The target was the Apea-like HEPN domain-containing protein from Vibrio, possibly a single domain of it.

Target sequence: MKLYLTCMECFSGDHWSYPAELQDSGLYTLECRHGHKTNISLQNHRYEVLFELGLNAILDGYYREAISSFTSSLERFYEHAINVICIGHDISVEQRDEVWKMVSAQSERQYGAFSYLYLFGCKDIPPKLPRSKIELRNNVVHKGKIATKAQAIAYGEAVMGVVLPVLARLEQQYSDAIQTLVWEHLANIREASDKVSRPVTMNVGSILSNMENSLTLEEKIGSIQKTRKHYQWVESNFA

Starting nanobody, numbered sequentially: QVQLQESGGGLVQAGGSLRLSCAASGNIWFNDPRGWYRQAPGKEREFVAAINLLDDVEYADSVKGRFTISRDNAKNTVYLQMNSLKPEDTAVYYCASMFPRYWGQGTQVTVSS

Computed backbone of the complex, before any changes:
């Protein structure tokens, strides 16, 4: 999966995009052809990036890998939702991180912690990953099952069926906490940046972020393919 | 889809002030209008000012100390306060979201001598 970076000062130019490999830090440095230096902090949370990585894996024909990335996305989403609710109730980052270590080793513990916080905070029962999808995930992750494309797509859609309704409810009740968590996320990334380069924040347009105008998973895969073809043309003509 | 709407342009005498607004439709997460650009007749569009989600601000050298960018998250709006305006500030001012790239339609600022 590649990101396509753009210079803030050259932004009005249509053809100047700089491919970058996905970084674990979420921090990107760019020196454009005109010598402008930019530090780019990725706004997308880990759960969004991992889901996009799963979509890219489906496009590349790596269906087992897609299911693994979607699974990691869901686990990071439980962590995200826990943090949103905790911030909404004035729990410090230090306390959240300490308690998260108690549950983070097992998916069942993560879901259990999330479920009770959602019940407390939203007074509702959260949607659940269907039992058949849990079985598929377990077979892929623990027993080496080679999944089909259809199975990877159906699994990704099941993950969306959990994430999107939860995110919509959190946006209704915890919008200020969601904003705070975005600020914490970006502030942590910026700590590693130099102070000479121009700071920019970037959003790559995650399907998990577009809840009101959501594409289907297959429509998003088609969109990713069009974007790749566009930038392959740019790279070939401006290398 | 994001839509950006500029307002607040007009005619002003040199030394005057204007405040531009850029209202954005949609969720602020996908729709941070992070910058202002301007295009004078016969010139290329140039960077003016930018603000990120952490309230870091950047200015072109030509406007530093005269222009101030700010935002109001509750209104999903970014502002450009332009003070001590000069005839060379005359341009169409565009609001932009950088990632993904969206442009407003522009608002004319004319500074008379």
């Amino acid at each position: 999966m590649k990101l396509y970076l753009t210079c803030m000062e050259c932004f009005s130019g249509d053809h100047w995009s700089y491919p970058a490999e996905l970084q674990d830090s979420g921090l990107y440095t760019l020196e454009c052809r005109h010598g402008h230096k930019t530090n780019i902090s990725l706004q997308n949370h880990r759960y969004e990036v991992l889901f996009e990585l799963g979509l890219n894996a489906i496009l590349d024909g790596y269906y087992r890998e897609a299911i693994s990335s979607f699974t990691s996305s869901l686990e990071r989403f439980y962590e995200h939702a826990i943090n949103v609710i905790c911030i909404g109730h004035d729990i410090s980052v230090e306390q959240r991180d300490e308690v998260w270590k108690m549950v983070s080793a097992q998916s069942e513990r993560q879901y259990g912690a999330f479920s009770y916080l959602y019940l407390f905070g939203c007074k509702d029962i959260p949607p659940k990953l269907p039992r058949s999808k849990i079985e598929l995930r377990n077979n892929v992750v623990h027993k080496g099952k080679i999944a089909t494309k259809a199975q990877a797509i159906a699994y990704g859609e099941a993950v969306m069926g959990v994430v999107l309704p939860v995110l919509a409810r959190l946006e209704q009740q915890y919008s200020d906490a969601i904003q705070t968590l975005v600020w914490e996320h970006l502030a942590n990334i910026r700590e590693a940046s130099d102070k000479v380069s121009r700071p920019v924040t970037m959003n790559v347009g995650s399907i998990l972020s577009n809840m009101e105008n959501s594409l289907t998973l297959e429509e998003k895969i088609g969109s990713i393919q069009k974007t790749r073809k566009h930038y392959q043309w740019v790279e070939s003509n401006f290398a | 889809q994001v839509q950006l709407q500029e307002s607040g342009g007009g005619l002003v005498q040199a030394g005057g002030s204007l405040r531009l607004s850029c209202a954005a439709s949609g969720n602020i997460w996908f729709n941070d209008p992070r910058g202002w650009y301007r295009q004078a007749p016969g010139k290329e569009r140039e960077f003016v000012a930018a603000i990120n989600l952490l309230d870091d601000v950047e200015y072109a050298d030509s406007v530093k100390g005269r222009f101030t960018i700010s935002r109001d998250n509750a209104k999903n709006t970014v502002y450009l306060q332009m003070n001590s305006l000069k005839p060379e500030d005359t341009a169409v001012y565009y609001c932009a979201s950088m990632f993904p790239r969206y442009w407003g339609q522009g608002t004319q600022v004319t500074v008379s001598s």

None of these binders was made or tested; their structures and binding effects are all predictions.

F30G+N31R shifted predicted binding downward from the starting design. In the binder's CDR1, Phe30 had only grazed target Asn203, and Asn31 had no steady partner. The mutant could not be placed reliably on the target, and such sparse original contacts did not explain the loss.

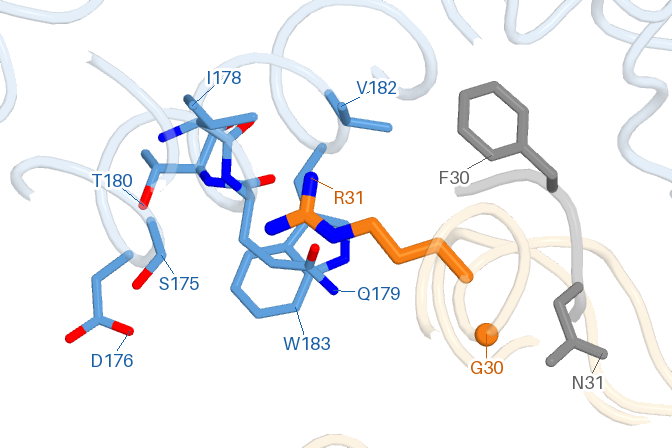
F30G+N31R overlaid on the earlier pose near target Ile178, Gln179 and Val182, with old side chains gray, new ones orange and target residues blue. The close-ups each come from a single predicted structure, whose polar contacts are dashed; the discussion ignores those that don't recur across predictions.

With N27Y+F30T, the binder likely ranked below the running best, still the starting design. Asn27, also in CDR1, had made no lasting contact, and the mutant's pose was uncertain. Both mutants so far had removed Phe30, suggesting that its ring might support the loop, although neither isolated it.

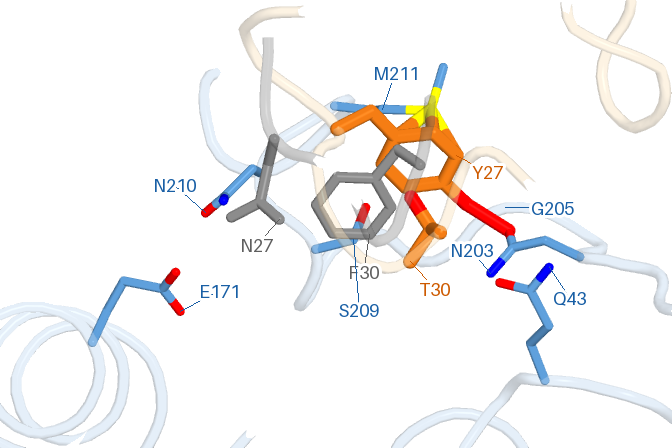
N27Y+F30T near target Asn203, Ser209 and Met211.

N31R+P100F+R101Q left the predicted hold on the target far looser. In CDR3, Pro100 had brushed target Asn203, while Arg101 had rested against target Phe11 and hydrogen-bonded to its backbone. No dependable pose emerged, and the loss could not be assigned to any one substitution.

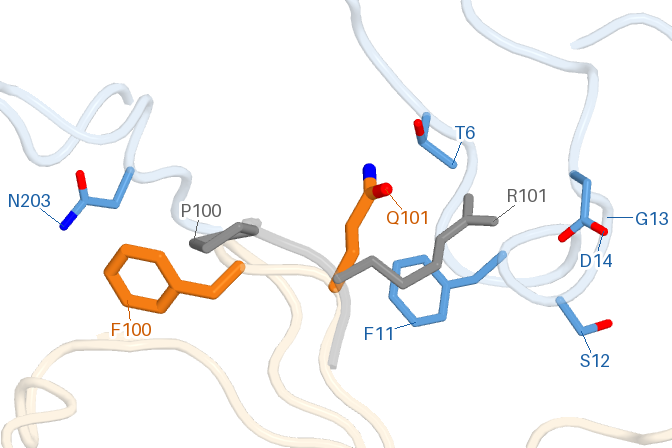
P100F and R101Q overlaid on the earlier pose near target Phe11, Ser12 and Asn203.

The computed outcome of P33L was a loss of binding. Pro33 in CDR1 had no steady contact with the target, and the leucine mutant's position was unresolved. Proline restricts the backbone, so its removal may have altered the loop in this sequence context.

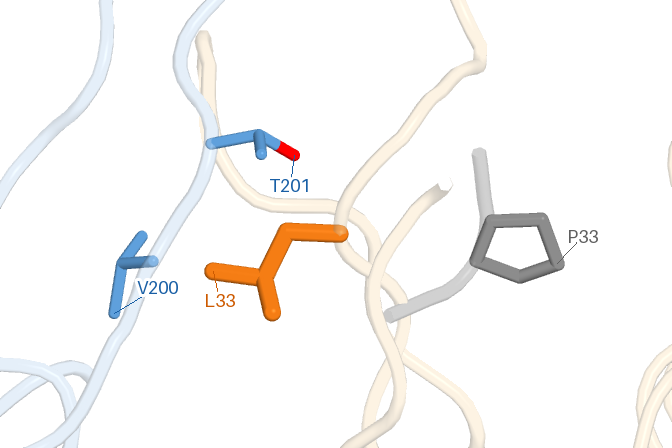
P33L overlaid on the earlier pose near target Val200 and Thr201.

For N31R+N52D+P100F, predicted binding moved sharply downward. Asn52 in CDR2 had lain against Thr201 on a target strand, whereas binder Asn31 and Pro100 had offered little contact. The modelled complex was too uncertain to show what the new charges or the aromatic ring did.

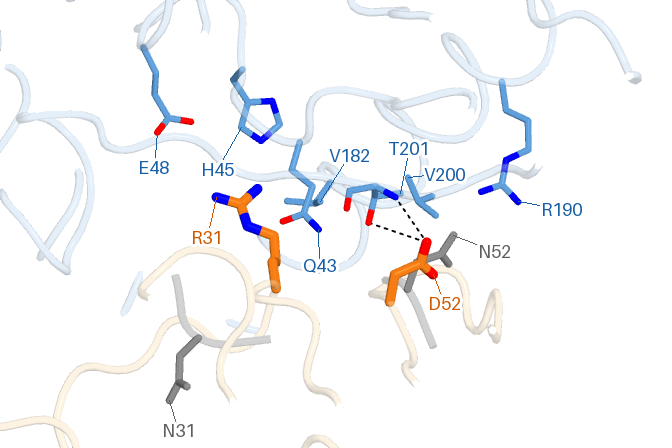
N31R and N52D near target Gln43, Val182 and Thr201.

With N27L+D56W, the binder was expected to rank below the running best. Asp56 in CDR2 had formed a salt bridge with target Arg190 and packed against target Pro199. Neutral tryptophan cannot preserve that charge pairing, which was a plausible cost, but the pose was unreliable and position 27 had changed too.

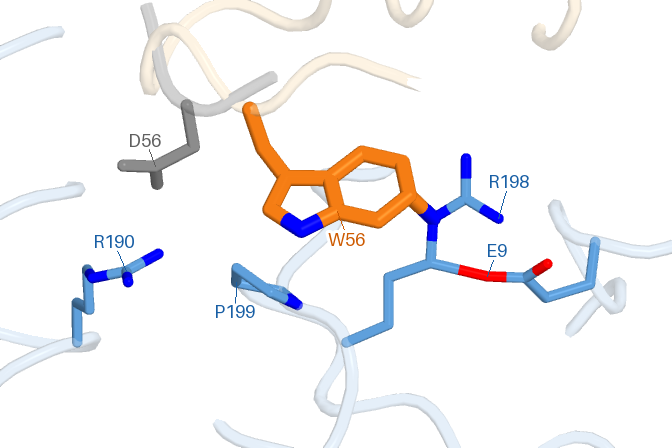
D56W near target Arg190, Arg198 and Pro199.

R101Q tightened the predicted hold, and this mutant became the running best. Gln101 kept the packing against target Phe11 but gave up the arginine's hydrogen bond to its backbone. Elsewhere, binder Asp56 added packing against target Arg190. The hydrogen bond was evidently dispensable, and a shorter, neutral side chain may have suited this hydrophobic neighbour, though the contacts did not fully explain the gain.

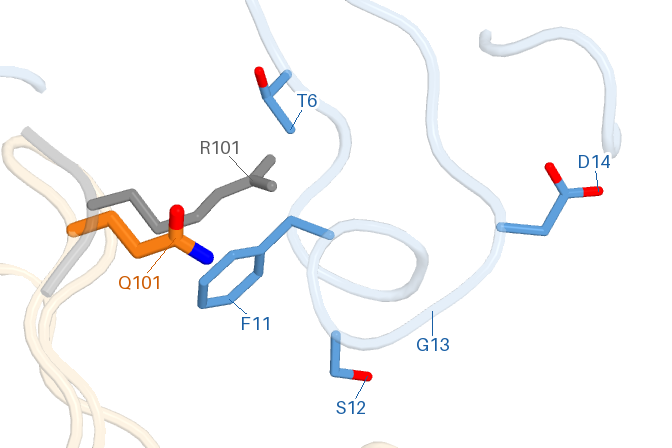
R101Q near target Phe11, Ser12 and Asp14.

The predicted outcome of F99D was a large loss of binding. Phe99 in CDR3 had packed against target Thr6, Val200 and Met202, and no trustworthy pose was found with aspartate. The substitution probably both removed hydrophobic packing and put a charge where shedding water would be costly.

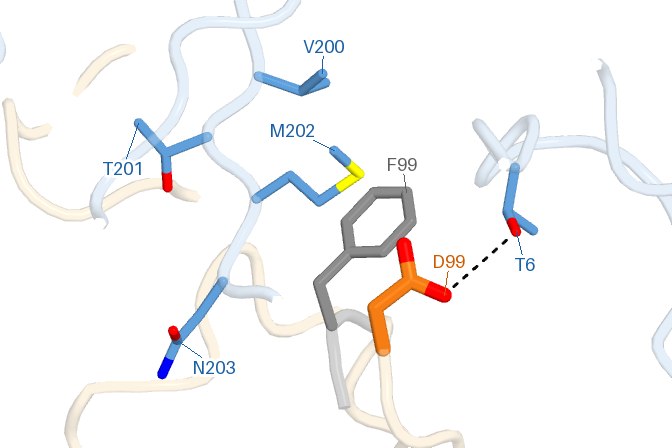
F99D near target Thr6, Val200 and Met202.

N52D+M98I moved predicted binding upward, and both substitutions joined R101Q in the running best. Asn52 had touched target Thr201 and hydrogen-bonded to the backbone of target Pro199; Asp52 instead bonded to the Thr201 backbone and packed against Val200 and Thr201. A carboxylate is a good acceptor for a strand's exposed backbone amide. In CDR3, Ile98 kept the methionine's contacts with target Met8 and Phe11, exchanging Cys7 for Thr6.

Elsewhere, binder Ile28, Pro33 and Leu53 gained contacts with target Met211, Met8 and Val182, respectively. Binder Leu53 lost its backbone hydrogen bond to Trp183, Asp56 its packing on Arg190, and Glu58 its packing on Met8. Neither substitution could be credited alone for this rearrangement.

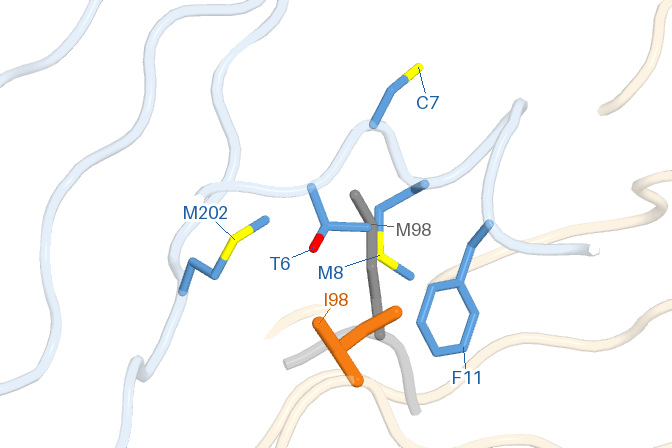
M98I near target Thr6, Cys7, Met8 and Phe11.

With I28L+L53V+E58Y, the binder likely ranked below the running best. Leu28 lost the isoleucine's contact with target Met211. In CDR2, the shorter Val53 still touched target Gln43 and made backbone hydrogen bonds to Trp183 and Thr201, but lacked the leucine's packing on helical Val182, Trp183 and Leu186. Tyr58 lay along target Met8 and Arg198 to Val200, bonding to the Pro199 backbone. It removed the glutamate's like-charge approach to target Glu9, but also its salt bridge with Arg198. Binder Asp52 and Asp56 lost packing on the target strand as well. The new contacts apparently did not repay these losses.

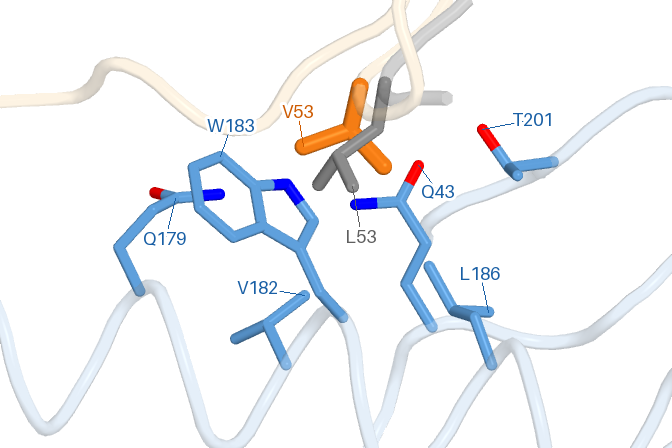
L53V near target Gln43, Val182, Trp183 and Leu186.

W29S+R34M+L53Y greatly loosened the predicted hold. In CDR1, Trp29 had packed against target Glu171 and Ile178, and Arg34 had scarcely reached target Met8; Leu53 had sat against the target helix. The mutant had no well-defined pose. Serine may have offered too little surface and tyrosine too much. Together with the valine result, this suggested that leucine fitted position 53, although it was never changed alone.

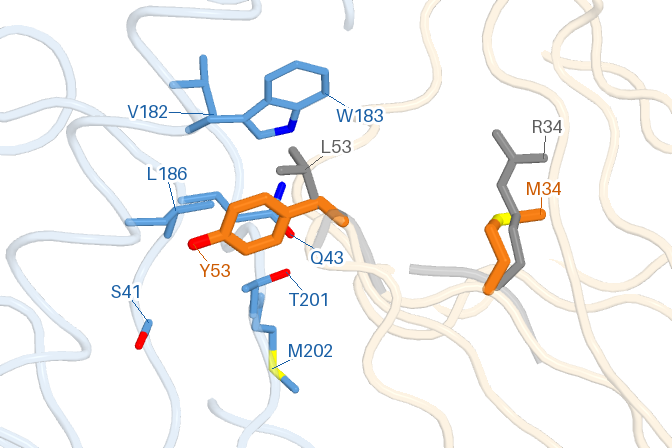
R34M and L53Y overlaid on the earlier pose near target Gln43, Trp183 and Leu186.

The computed outcome of N31R+P33L+P100F was a gain in binding, and all three substitutions entered the running best. Arg31 kept the backbone hydrogen bond to target Gln43 and added packing on Gln43 and Val182, as its long aliphatic stem allows. Leu33 retained target Met8 and exchanged Met202 for Val200, while Phe100, like the proline, rested on target Met211. Binder Leu53, Asp56 and Glu58 gained packing on target Thr201, Val200 and Met8, respectively, although Ala50 and Ile98 left Met8 and Leu53 lost its backbone bond to Thr201.

Each substitution had appeared earlier in a mutant with weaker predicted binding, P33L on its own. Their value therefore seemed to depend on one another or on the substitutions accepted since.

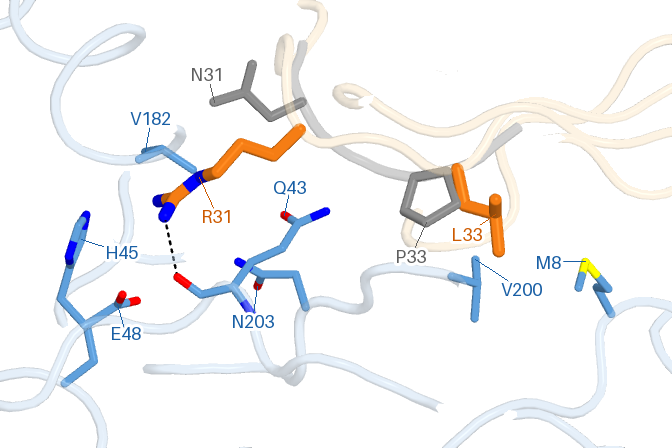
N31R and P33L near target Met8, Gln43, Val182 and Val200.

For L54V+D56H+F100E, predicted binding fell steeply. Val54 in CDR2 kept target Trp183 and gained a backbone hydrogen bond to Arg198, but lost the leucine's packing on Leu186 and Thr201. His56 met target Arg198 and Val200, bonding to the Arg198 backbone, without the aspartate's salt bridge to Arg190. Glu100 lost the phenylalanine's contact with target Met211, and binder Phe30 and Leu53 also shed contacts. Backbone bonds seemed a poor exchange for hydrophobic packing and charge pairing.

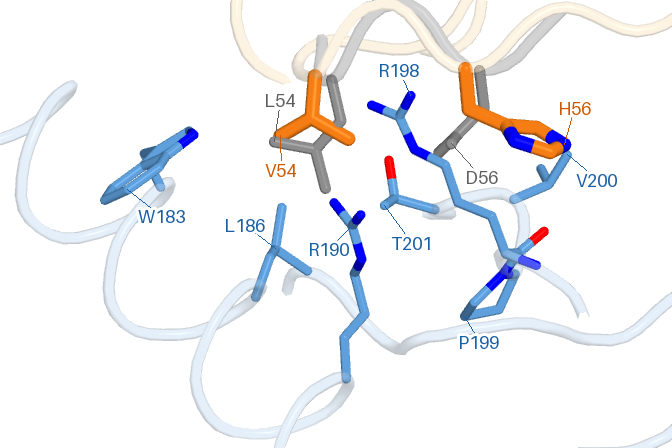
L54V and D56H near target Trp183, Leu186, Arg190 and Arg198.

With D56G, the binder was predicted to rank far below the running best. Gly56 only skimmed target Arg190, losing the salt bridge and the packing on Pro199 and Val200. Binder Glu58 gained Val200 and moved clear of target Glu9, but lost its own salt bridge with Arg198. This single substitution suggested that Asp56 both paired with Arg190 and steadied the neighbouring contacts, consistent with the tryptophan and histidine mutants.

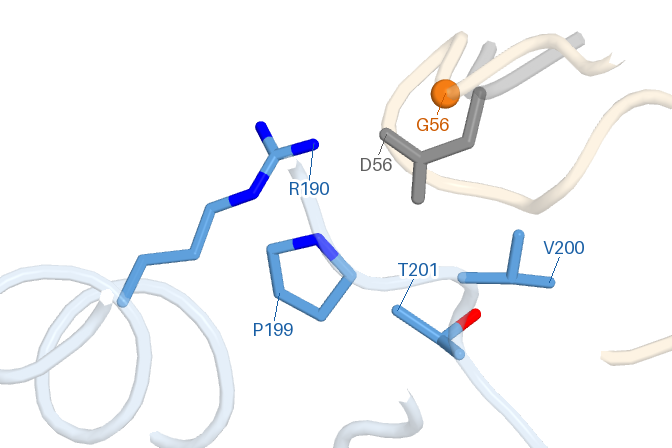
D56G near target Arg190, Pro199 and Val200.

The best design overall carried N31R+P33L+N52D+M98I+P100F+R101Q. It ranked far above the start in predicted binding, and its interface was modelled with confidence.

Final sequence: QVQLQESGGGLVQAGGSLRLSCAASGNIWFRDLRGWYRQAPGKEREFVAAIDLLDDVEYADSVKGRFTISRDNAKNTVYLQMNSLKPEDTAVYYCASIFFQYWGQGTQVTVSS

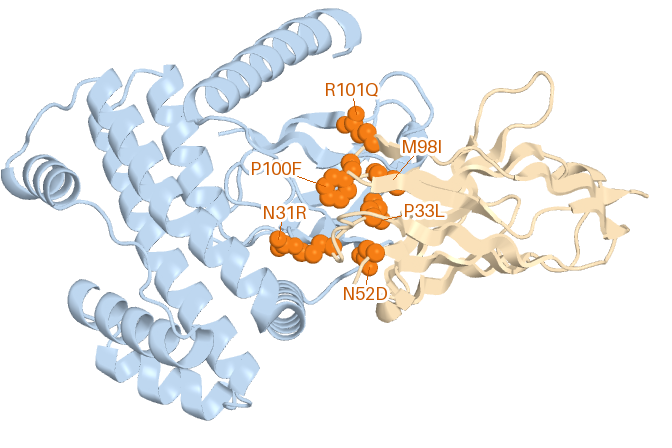
The whole final complex, with the target pale blue, the binder pale orange and side chains differing from the start as orange spheres.

The predictions favored a binder that combined hydrophobic coverage with well-placed acidic side chains. In CDR2, they favored Asp56 opposite target Arg190, Glu58 opposite Arg198 despite nearby Glu9, Asp52 hydrogen-bonding to Thr201, and leucines at 53 and 54 against helical Trp183 and Leu186. In CDR1, the preferred design placed Trp29 on target Asn203 and Met211, Phe30 on Gln179, Arg31 on Gln43 and Val182, and Leu33 on Met8 and Val200. In CDR3, it placed Ile98 and neutral Gln101 on target Phe11, with phenylalanines at 99 and 100 on Asn203 and Met211. Framework Tyr37, Arg45, Phe47 and Trp103, never varied, covered target Met8, Glu9, Phe11 and Ser12.

The clearest changes to avoid, each computed alone, were removing the acidic side chain at binder position 56 and introducing one at 99. Shortening the CDR2 leucines, replacing Glu58, Trp29 or Phe30, and placing glutamate at 100 were also disfavored, though only in combination with other substitutions.